# Nanobody variants against transcription factor Adf-1-like isoform X2

An arginine on a helix, beside a patch of aromatic and leucine side chains, marked the site on the target, transcription factor Adf-1-like isoform X2 from Dacini. All structures and outcomes were computed rather than measured, and real binding may differ.

Target sequence: MNDEKVIEEVRAREILYNKACVGYRVPSKKKAAWVSVAKELGATDEQCSKRWLTLRERFSREVRKMESPSGSGASNTETWPLFDNMSFLKLYIQPRPNRCTTNIFQK

Starting nanobody: EVQLVESGGGLVQPGGSLTLSCAASGFTSSIVVRAWYRQAPGKKRELVAFITSGGATNYMDSVKGRFTISRDNAKNSVYLQMNSLRAEDTAVYYCAAWLLLSYLPSWGQGTLVTVSS

In silico complex, binder last:
């Protein structure tokens, strides 16, 4: 299965990664989207969704490496070849400055 | 650090067309995604379209077939071609860019688009 093609087909289907999308929490609509991806890739919807999860997790690790304090990580890290393909996810990553969780316990 | 300057906003009649431009300056080689957002009065800012460094594009449903995002890497610019404009497209349009090493985007100051007879 070609990872670049997986990324392309998922990107075209906002319901698969945008929590604000109508139907994001509707299992049948998400399944239909995965079936559509699978048709384009000649694979099963389970294979496609599992591969996407792997790519998404790898992207998250790569982003964390780039946000590390200066020094060894950013200047010496080989670029993941698919990082640019995955970069659109930056639009959907919400920062969570978790101070509200701490304050909730004290309020 | 990247600075973004939008231009091309204005008053246009329903059914008309307008092209927005966003010129980037500063450390532009690190930009990995560029996007157009818009914000109408009393509404939340919403993503209109984006383009990746690899040239892949995406659009919100209500603008598909009417708007086209494009870029010119030599000029460090991104464009939004808006056709068949409707009153609902009236908003301040903002350009945004994500850098490779930044968690948050850089924003332009916005350009007003008014669709009215």

Residues were numbered sequentially along each chain. Each trial changed the template, meaning the best binder so far, and was compared with it. Changed residues belonged to the binder, and their contact partners to the target.

Trial 1. Ala56, which lay against Arg11, was changed to Glu, and Trp98, which covered Lys90 and Leu91, to Asp. In short, predicted binding was far worse. The variant could not be placed reliably, and either new acid could have been responsible.

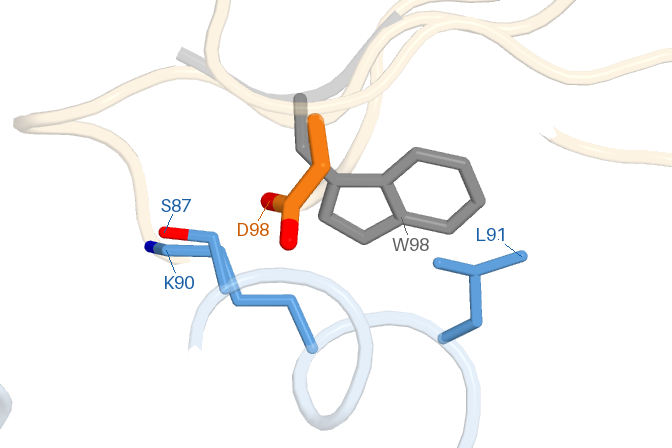
Trp98 to Asp, with the old side chain gray, the new one orange, and target Ser87, Lys90 and Leu91 blue. The close-ups each come from a single predicted structure, whose polar contacts are dashed; the text counts only contacts that most of the models share.

Trial 2. The changes were Ala35 to Gly, Asn58 to Ser and Leu100 to Val. Ala35 had grazed Leu91, Asn58 had hydrogen-bonded to Tyr17 and the Arg11 backbone, and Leu100 had rested on Met66 and Phe83. The set appeared highly detrimental to predicted binding. No dependable complex emerged, perhaps because the shorter side chains left gaps.

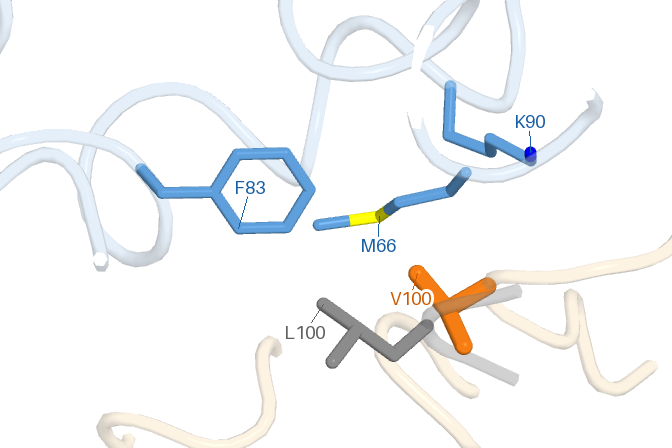
Leu100 to Val, with target Met66, Phe83 and Lys90.

Trial 3. Ala56, next to Arg11, was changed to Glu alone. With this change, the binder was expected to grip far more loosely than the template. Its placement was uncertain. An acid might seem suited to Arg11, but repulsion from nearby target Glu8 may have outweighed that attraction.

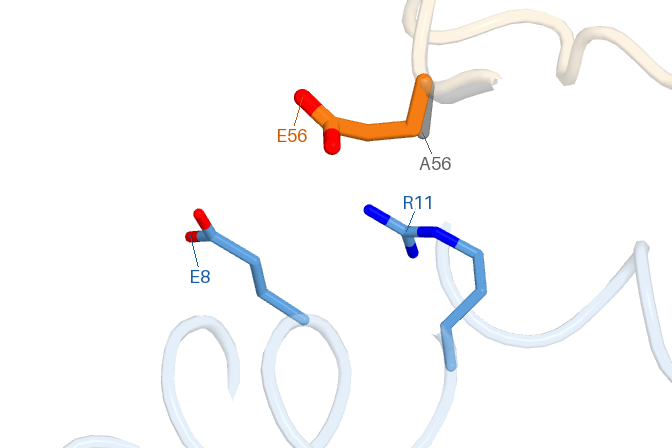
Ala56 to Glu, with target Glu8 and Arg11.

Trial 4. Leu101, which leaned on Met66, was changed to Tyr. In a word, the prediction was neutral, and the template stayed. Tyr also lay against Met66, suggesting that the ring added little.

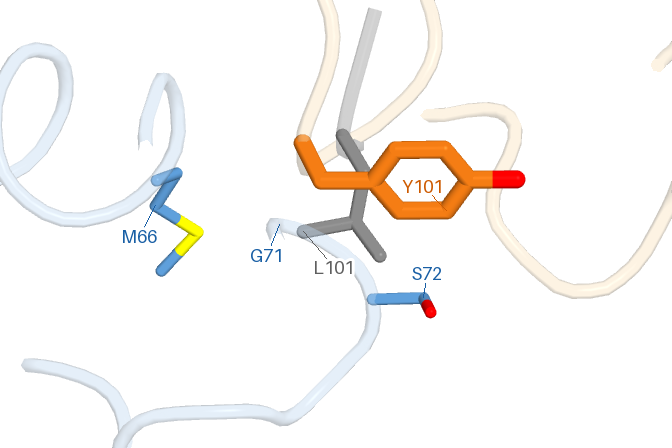
Leu101 to Tyr, with target Met66, Gly71 and Ser72.

Trial 5. Tyr103 in CDR3 was changed to Asp. It had contacted Glu67, Ile93 and Pro95 and hydrogen-bonded to the Gln94 backbone. The change appeared beneficial to predicted binding and was carried forward. Asp kept only the Pro95 packing and brought a like charge near Glu67, so the contacts did not explain the gain.

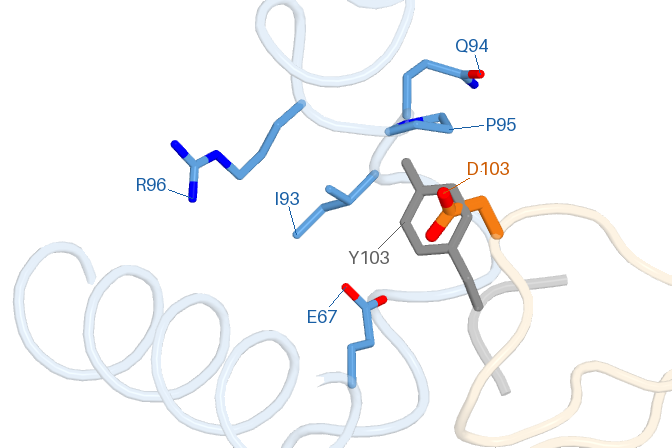
Tyr103 to Asp, with target Glu67, Ile93, Gln94 and Pro95.

Trial 6. The changes were Ala56 to Ser, Trp98 to Val and Leu100 to Arg. Ala56 had touched Arg11, Trp98 had covered Lys90 and Leu91, and Leu100 had met Met66, Phe83 and Lys90. Once these were made, the binder was predicted to grip more tightly, and it became the template. In a shifted pose, Ser56 hydrogen-bonded to Arg11, Val98 still covered Lys90 and Leu91, and Arg100 lay on Phe83 and formed a salt bridge with Asp84. The new polar pairings may have helped, though no change was isolated.

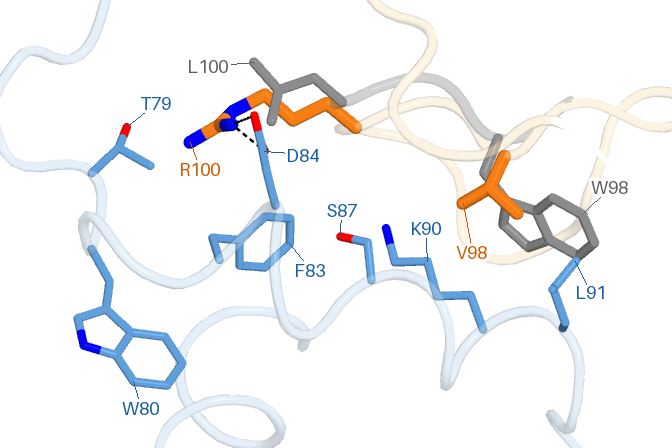
Leu100 to Arg and Trp98 to Val, with target Phe83, Asp84, Lys90 and Leu91.

Trial 7. Phe50, Arg100 and Leu101 were each changed to Tyr. Phe50 had sat against Arg11, Phe88 and Leu91, Arg100 against Phe83, Asp84 and Lys90, and Leu101 against Met66. Put briefly, the prediction was far worse. No reliable pose was found; losing the Asp84 salt bridge was one possible cause.

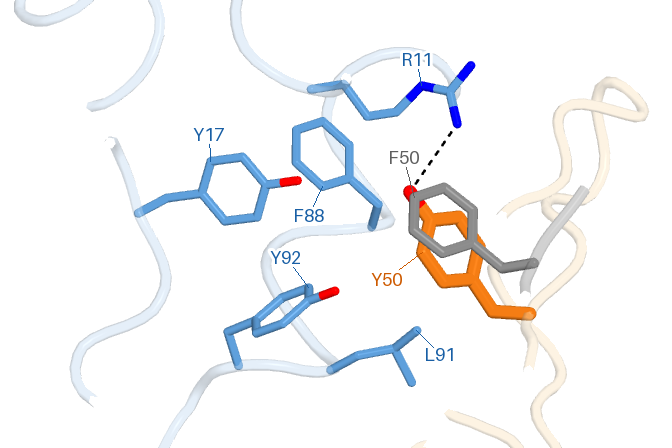
Phe50 to Tyr, with target Arg11, Phe88 and Leu91.

Trial 8. Val98, which rested on Lys90 and Leu91, was changed to Asp. This appeared severely detrimental to modelled binding. As with Asp98 in trial 1, the binder had no convincing placement. Burying a charge against Leu91 and the hydrocarbon stem of Lys90 was probably costly.

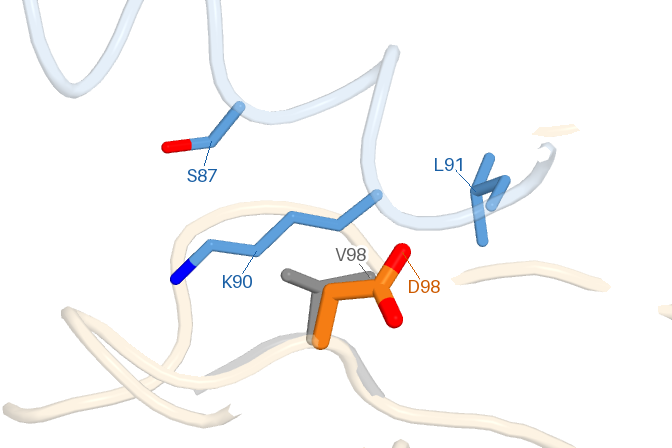
Val98 to Asp, with target Ser87, Lys90 and Leu91.

Trial 9. The changes were Ser53 to Gly, Asn58 to Asp and Leu99 to Ile. Ser53 had lacked a steady partner, Asn58 had hydrogen-bonded to Arg11 and Tyr17, and the Leu99 backbone to Lys90. The resulting binder was expected to hold about as tightly as the template, which stayed. The pose shifted: Asp58 formed a salt bridge with Arg11, the Gly53 backbone bonded to Asp84, and Ile99 only brushed Lys90. Gains and losses plausibly cancelled.

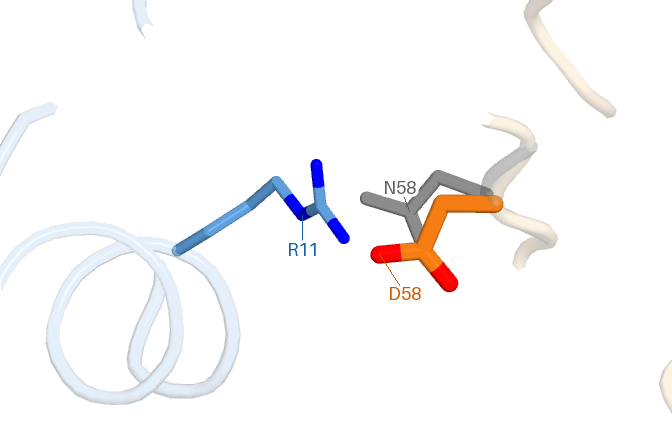
Asn58 to Asp, with target Arg11.

Trial 10. Arg100, which engaged Phe83, Asp84 and Lys90, was changed to Ser. The computed result was, in a word, worse. Ser scarcely reached Phe83 or Asp84, and the backbone bond to Lys90 disappeared, suggesting that arginine's length and charge mattered.

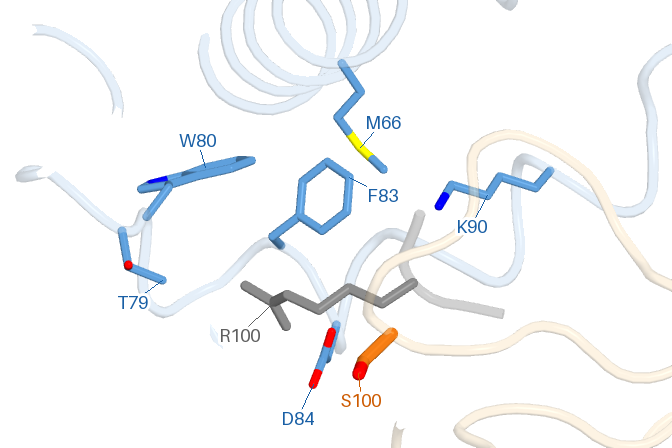
Arg100 to Ser, with target Phe83, Asp84 and Lys90.

Trial 11. Thr52 in CDR2, which touched Arg11, was changed to Leu. The change appeared favorable for predicted binding and joined the template. Leu kept that contact and reached Asn85 and Phe88. The wider nonpolar coverage probably outweighed losses elsewhere, including the bond from binder Asn58 to the Arg11 backbone.

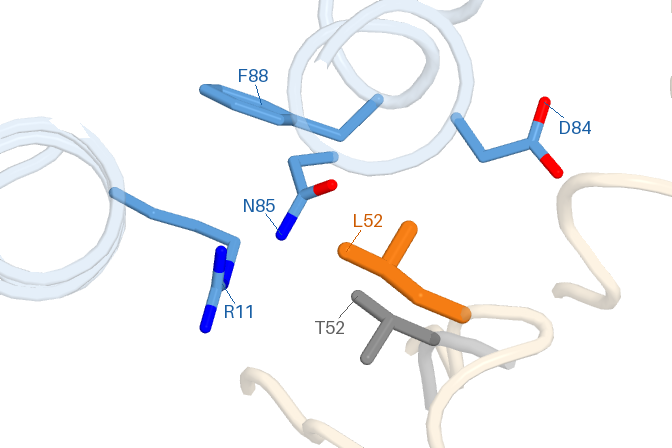
Thr52 to Leu, with target Arg11, Asn85 and Phe88.

Trial 12. The changes were Ser56 to Asn, Leu101 to Tyr and Ser102 to Arg. Ser56 had hydrogen-bonded to Arg11, Leu101 had touched Met66, and the Ser102 backbone had bonded to Lys90. With these in place, the modelled grip about matched that of the template, which was retained. Asn56 lay against Arg11 without the hydrogen bond, while the other two contacts persisted, which may explain the tolerance.

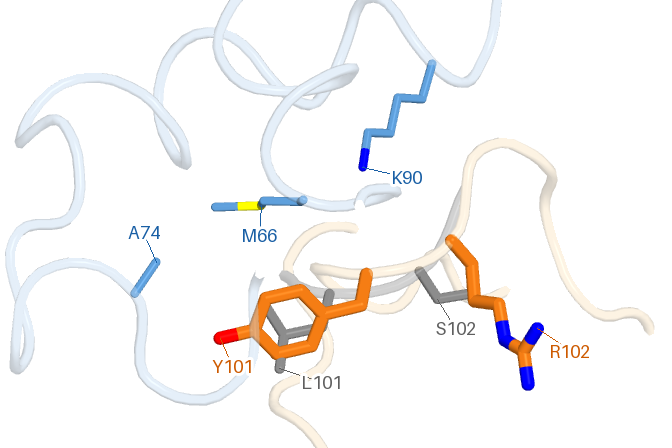
Leu101 to Tyr and Ser102 to Arg, with target Met66, Ala74 and Lys90.

Trial 13. The changes were Val32 to Thr, Ser56 to Asp and Val98 to Gln, at residues that had contacted Ser87, Arg11 and Lys90, respectively. In sum, predicted binding was far worse. No trustworthy pose resulted. An acid at 56 and a polar group at 98 echoed trials 3 and 8, but the effects could not be separated.

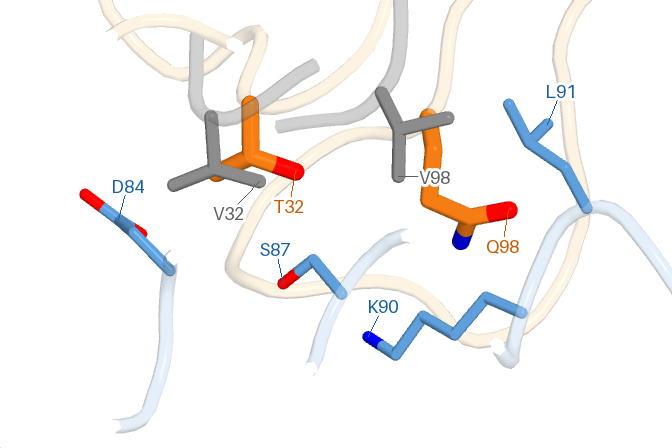
Val32 to Thr and Val98 to Gln, with target Ser87, Lys90 and Leu91.

Trial 14. Val33, which lay on Ser87 and Leu91, was changed to Leu, and Phe50, which met Arg11, Phe88 and Leu91, to Asp. The pair appeared inconsequential for predicted binding and was not kept. In a shifted pose, Asp50 formed a salt bridge with Arg11, while Leu33 covered Phe88 and Leu91, possibly standing in for the lost ring.

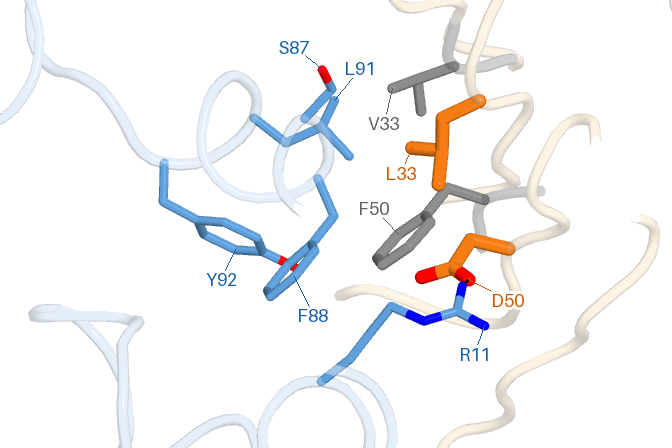
Val33 to Leu and Phe50 to Asp, with target Arg11, Phe88 and Leu91.

Trial 15. Arg100, then contacting Met66, Phe83, Asp84 and Lys90, was changed to Ser, and Asp103, beside Glu67, back to Tyr. Once both were made, the binder was expected to grip more loosely. Tyr103 touched Val63 and Ile93 and hydrogen-bonded to Glu67, but Ser100 lost the salt bridge, a likely cost given trial 10.

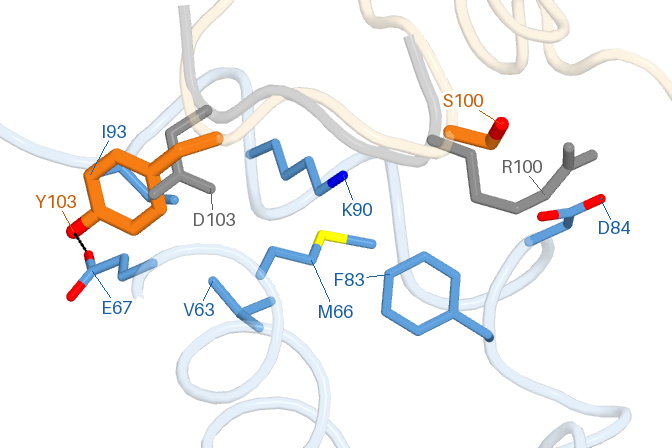
Asp103 to Tyr and Arg100 to Ser, with target Glu67, Phe83, Asp84 and Ile93.

Trial 16. The changes were Phe50 to Trp, Ser56 to Gly and Leu99 to Met. Phe50 had contacted Arg11, Phe88 and Leu91, Ser56 had bonded to Arg11, and Leu99 had grazed Lys90. Simply put, the prediction was far worse. Gly56 nearly lost touch with Arg11, yet Trp50 added a hydrogen bond to Tyr92 and the Met99 backbone one to Lys90. The contacts did not account for so large a drop.

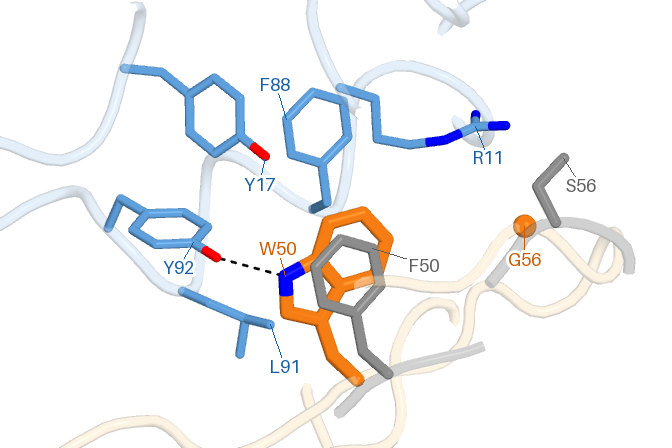
Phe50 to Trp and Ser56 to Gly, with target Arg11, Phe88 and Tyr92.

Trial 17. Ser102, whose backbone hydrogen-bonded to Lys90, was changed to Lys. This appeared to matter little for computed binding, and the template stood. The bond remained, presumably because it did not depend on the side chain.

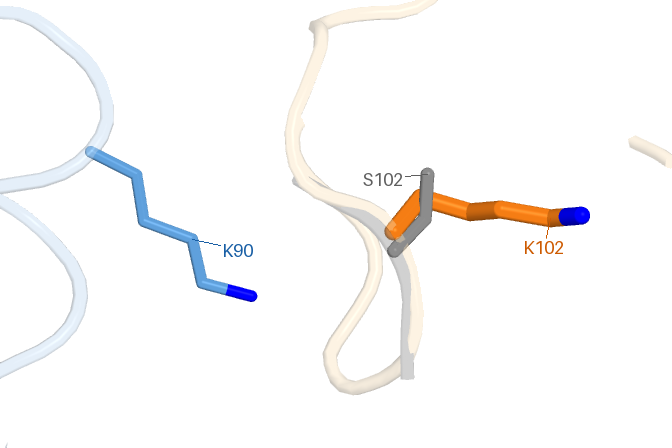
Ser102 to Lys, with target Lys90.

Trial 18. Phe50, against Arg11, Phe88 and Leu91, was changed to Tyr, and Leu101, against Met66, to Arg. With both changes, the binder was predicted to hold more tightly, and both were kept. Tyr50 preserved the ring's contacts and added a hydrogen bond to Arg11, while Arg101 skimmed Met66 and Gly71 through Ala74. The new bond may have helped, but neither change was tested alone.

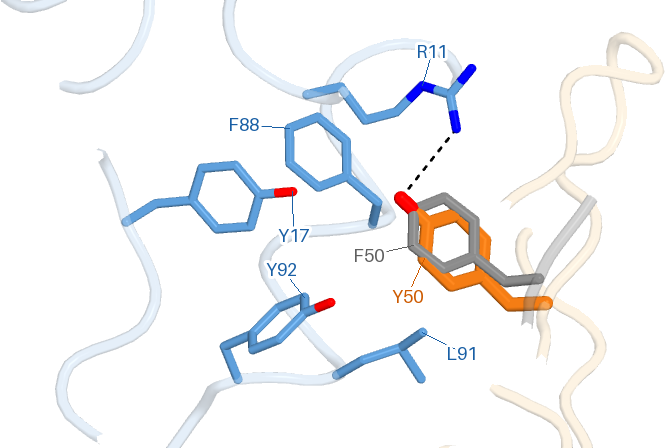
Phe50 to Tyr, with target Arg11, Tyr17, Phe88 and Leu91.

The best design overall came from trial 18 and was predicted to bind far better than the start. It carried the new residues Tyr50, Leu52, Ser56, Val98, Arg100, Arg101 and Asp103.

Final nanobody: EVQLVESGGGLVQPGGSLTLSCAASGFTSSIVVRAWYRQAPGKKRELVAYILSGGSTNYMDSVKGRFTISRDNAKNSVYLQMNSLRAEDTAVYYCAAVLRRSDLPSWGQGTLVTVSS

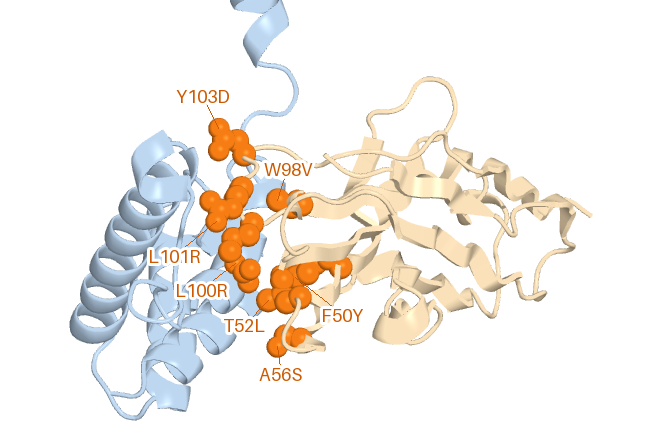
The final complex, with the target pale blue, the binder pale orange, and side chains differing from the start as orange spheres.

The predictions favored nonpolar cover for the target helix spanning Ser87 to Tyr92, supplied by binder Val32, Val33, Ala35, Leu47, Leu52 and Val98 and the ring of Tyr50. Polar contacts flanked this core: Tyr50 bonded to target Arg11, the long, positive Arg100 paired with target Asp84, and the CDR3 backbone bonded to target Lys90. Asp was preferred to Tyr at binder position 103, for unclear reasons, while 101 and 102 tolerated varied side chains.

The predictions argued against Glu at 56, Asp at 98 and Ser at 100, each unfavorable alone. Designs with Asp at 50 or 58 paired with target Arg11 and held level alongside other changes, so an opposite charge nearby was not by itself enough to improve predicted binding.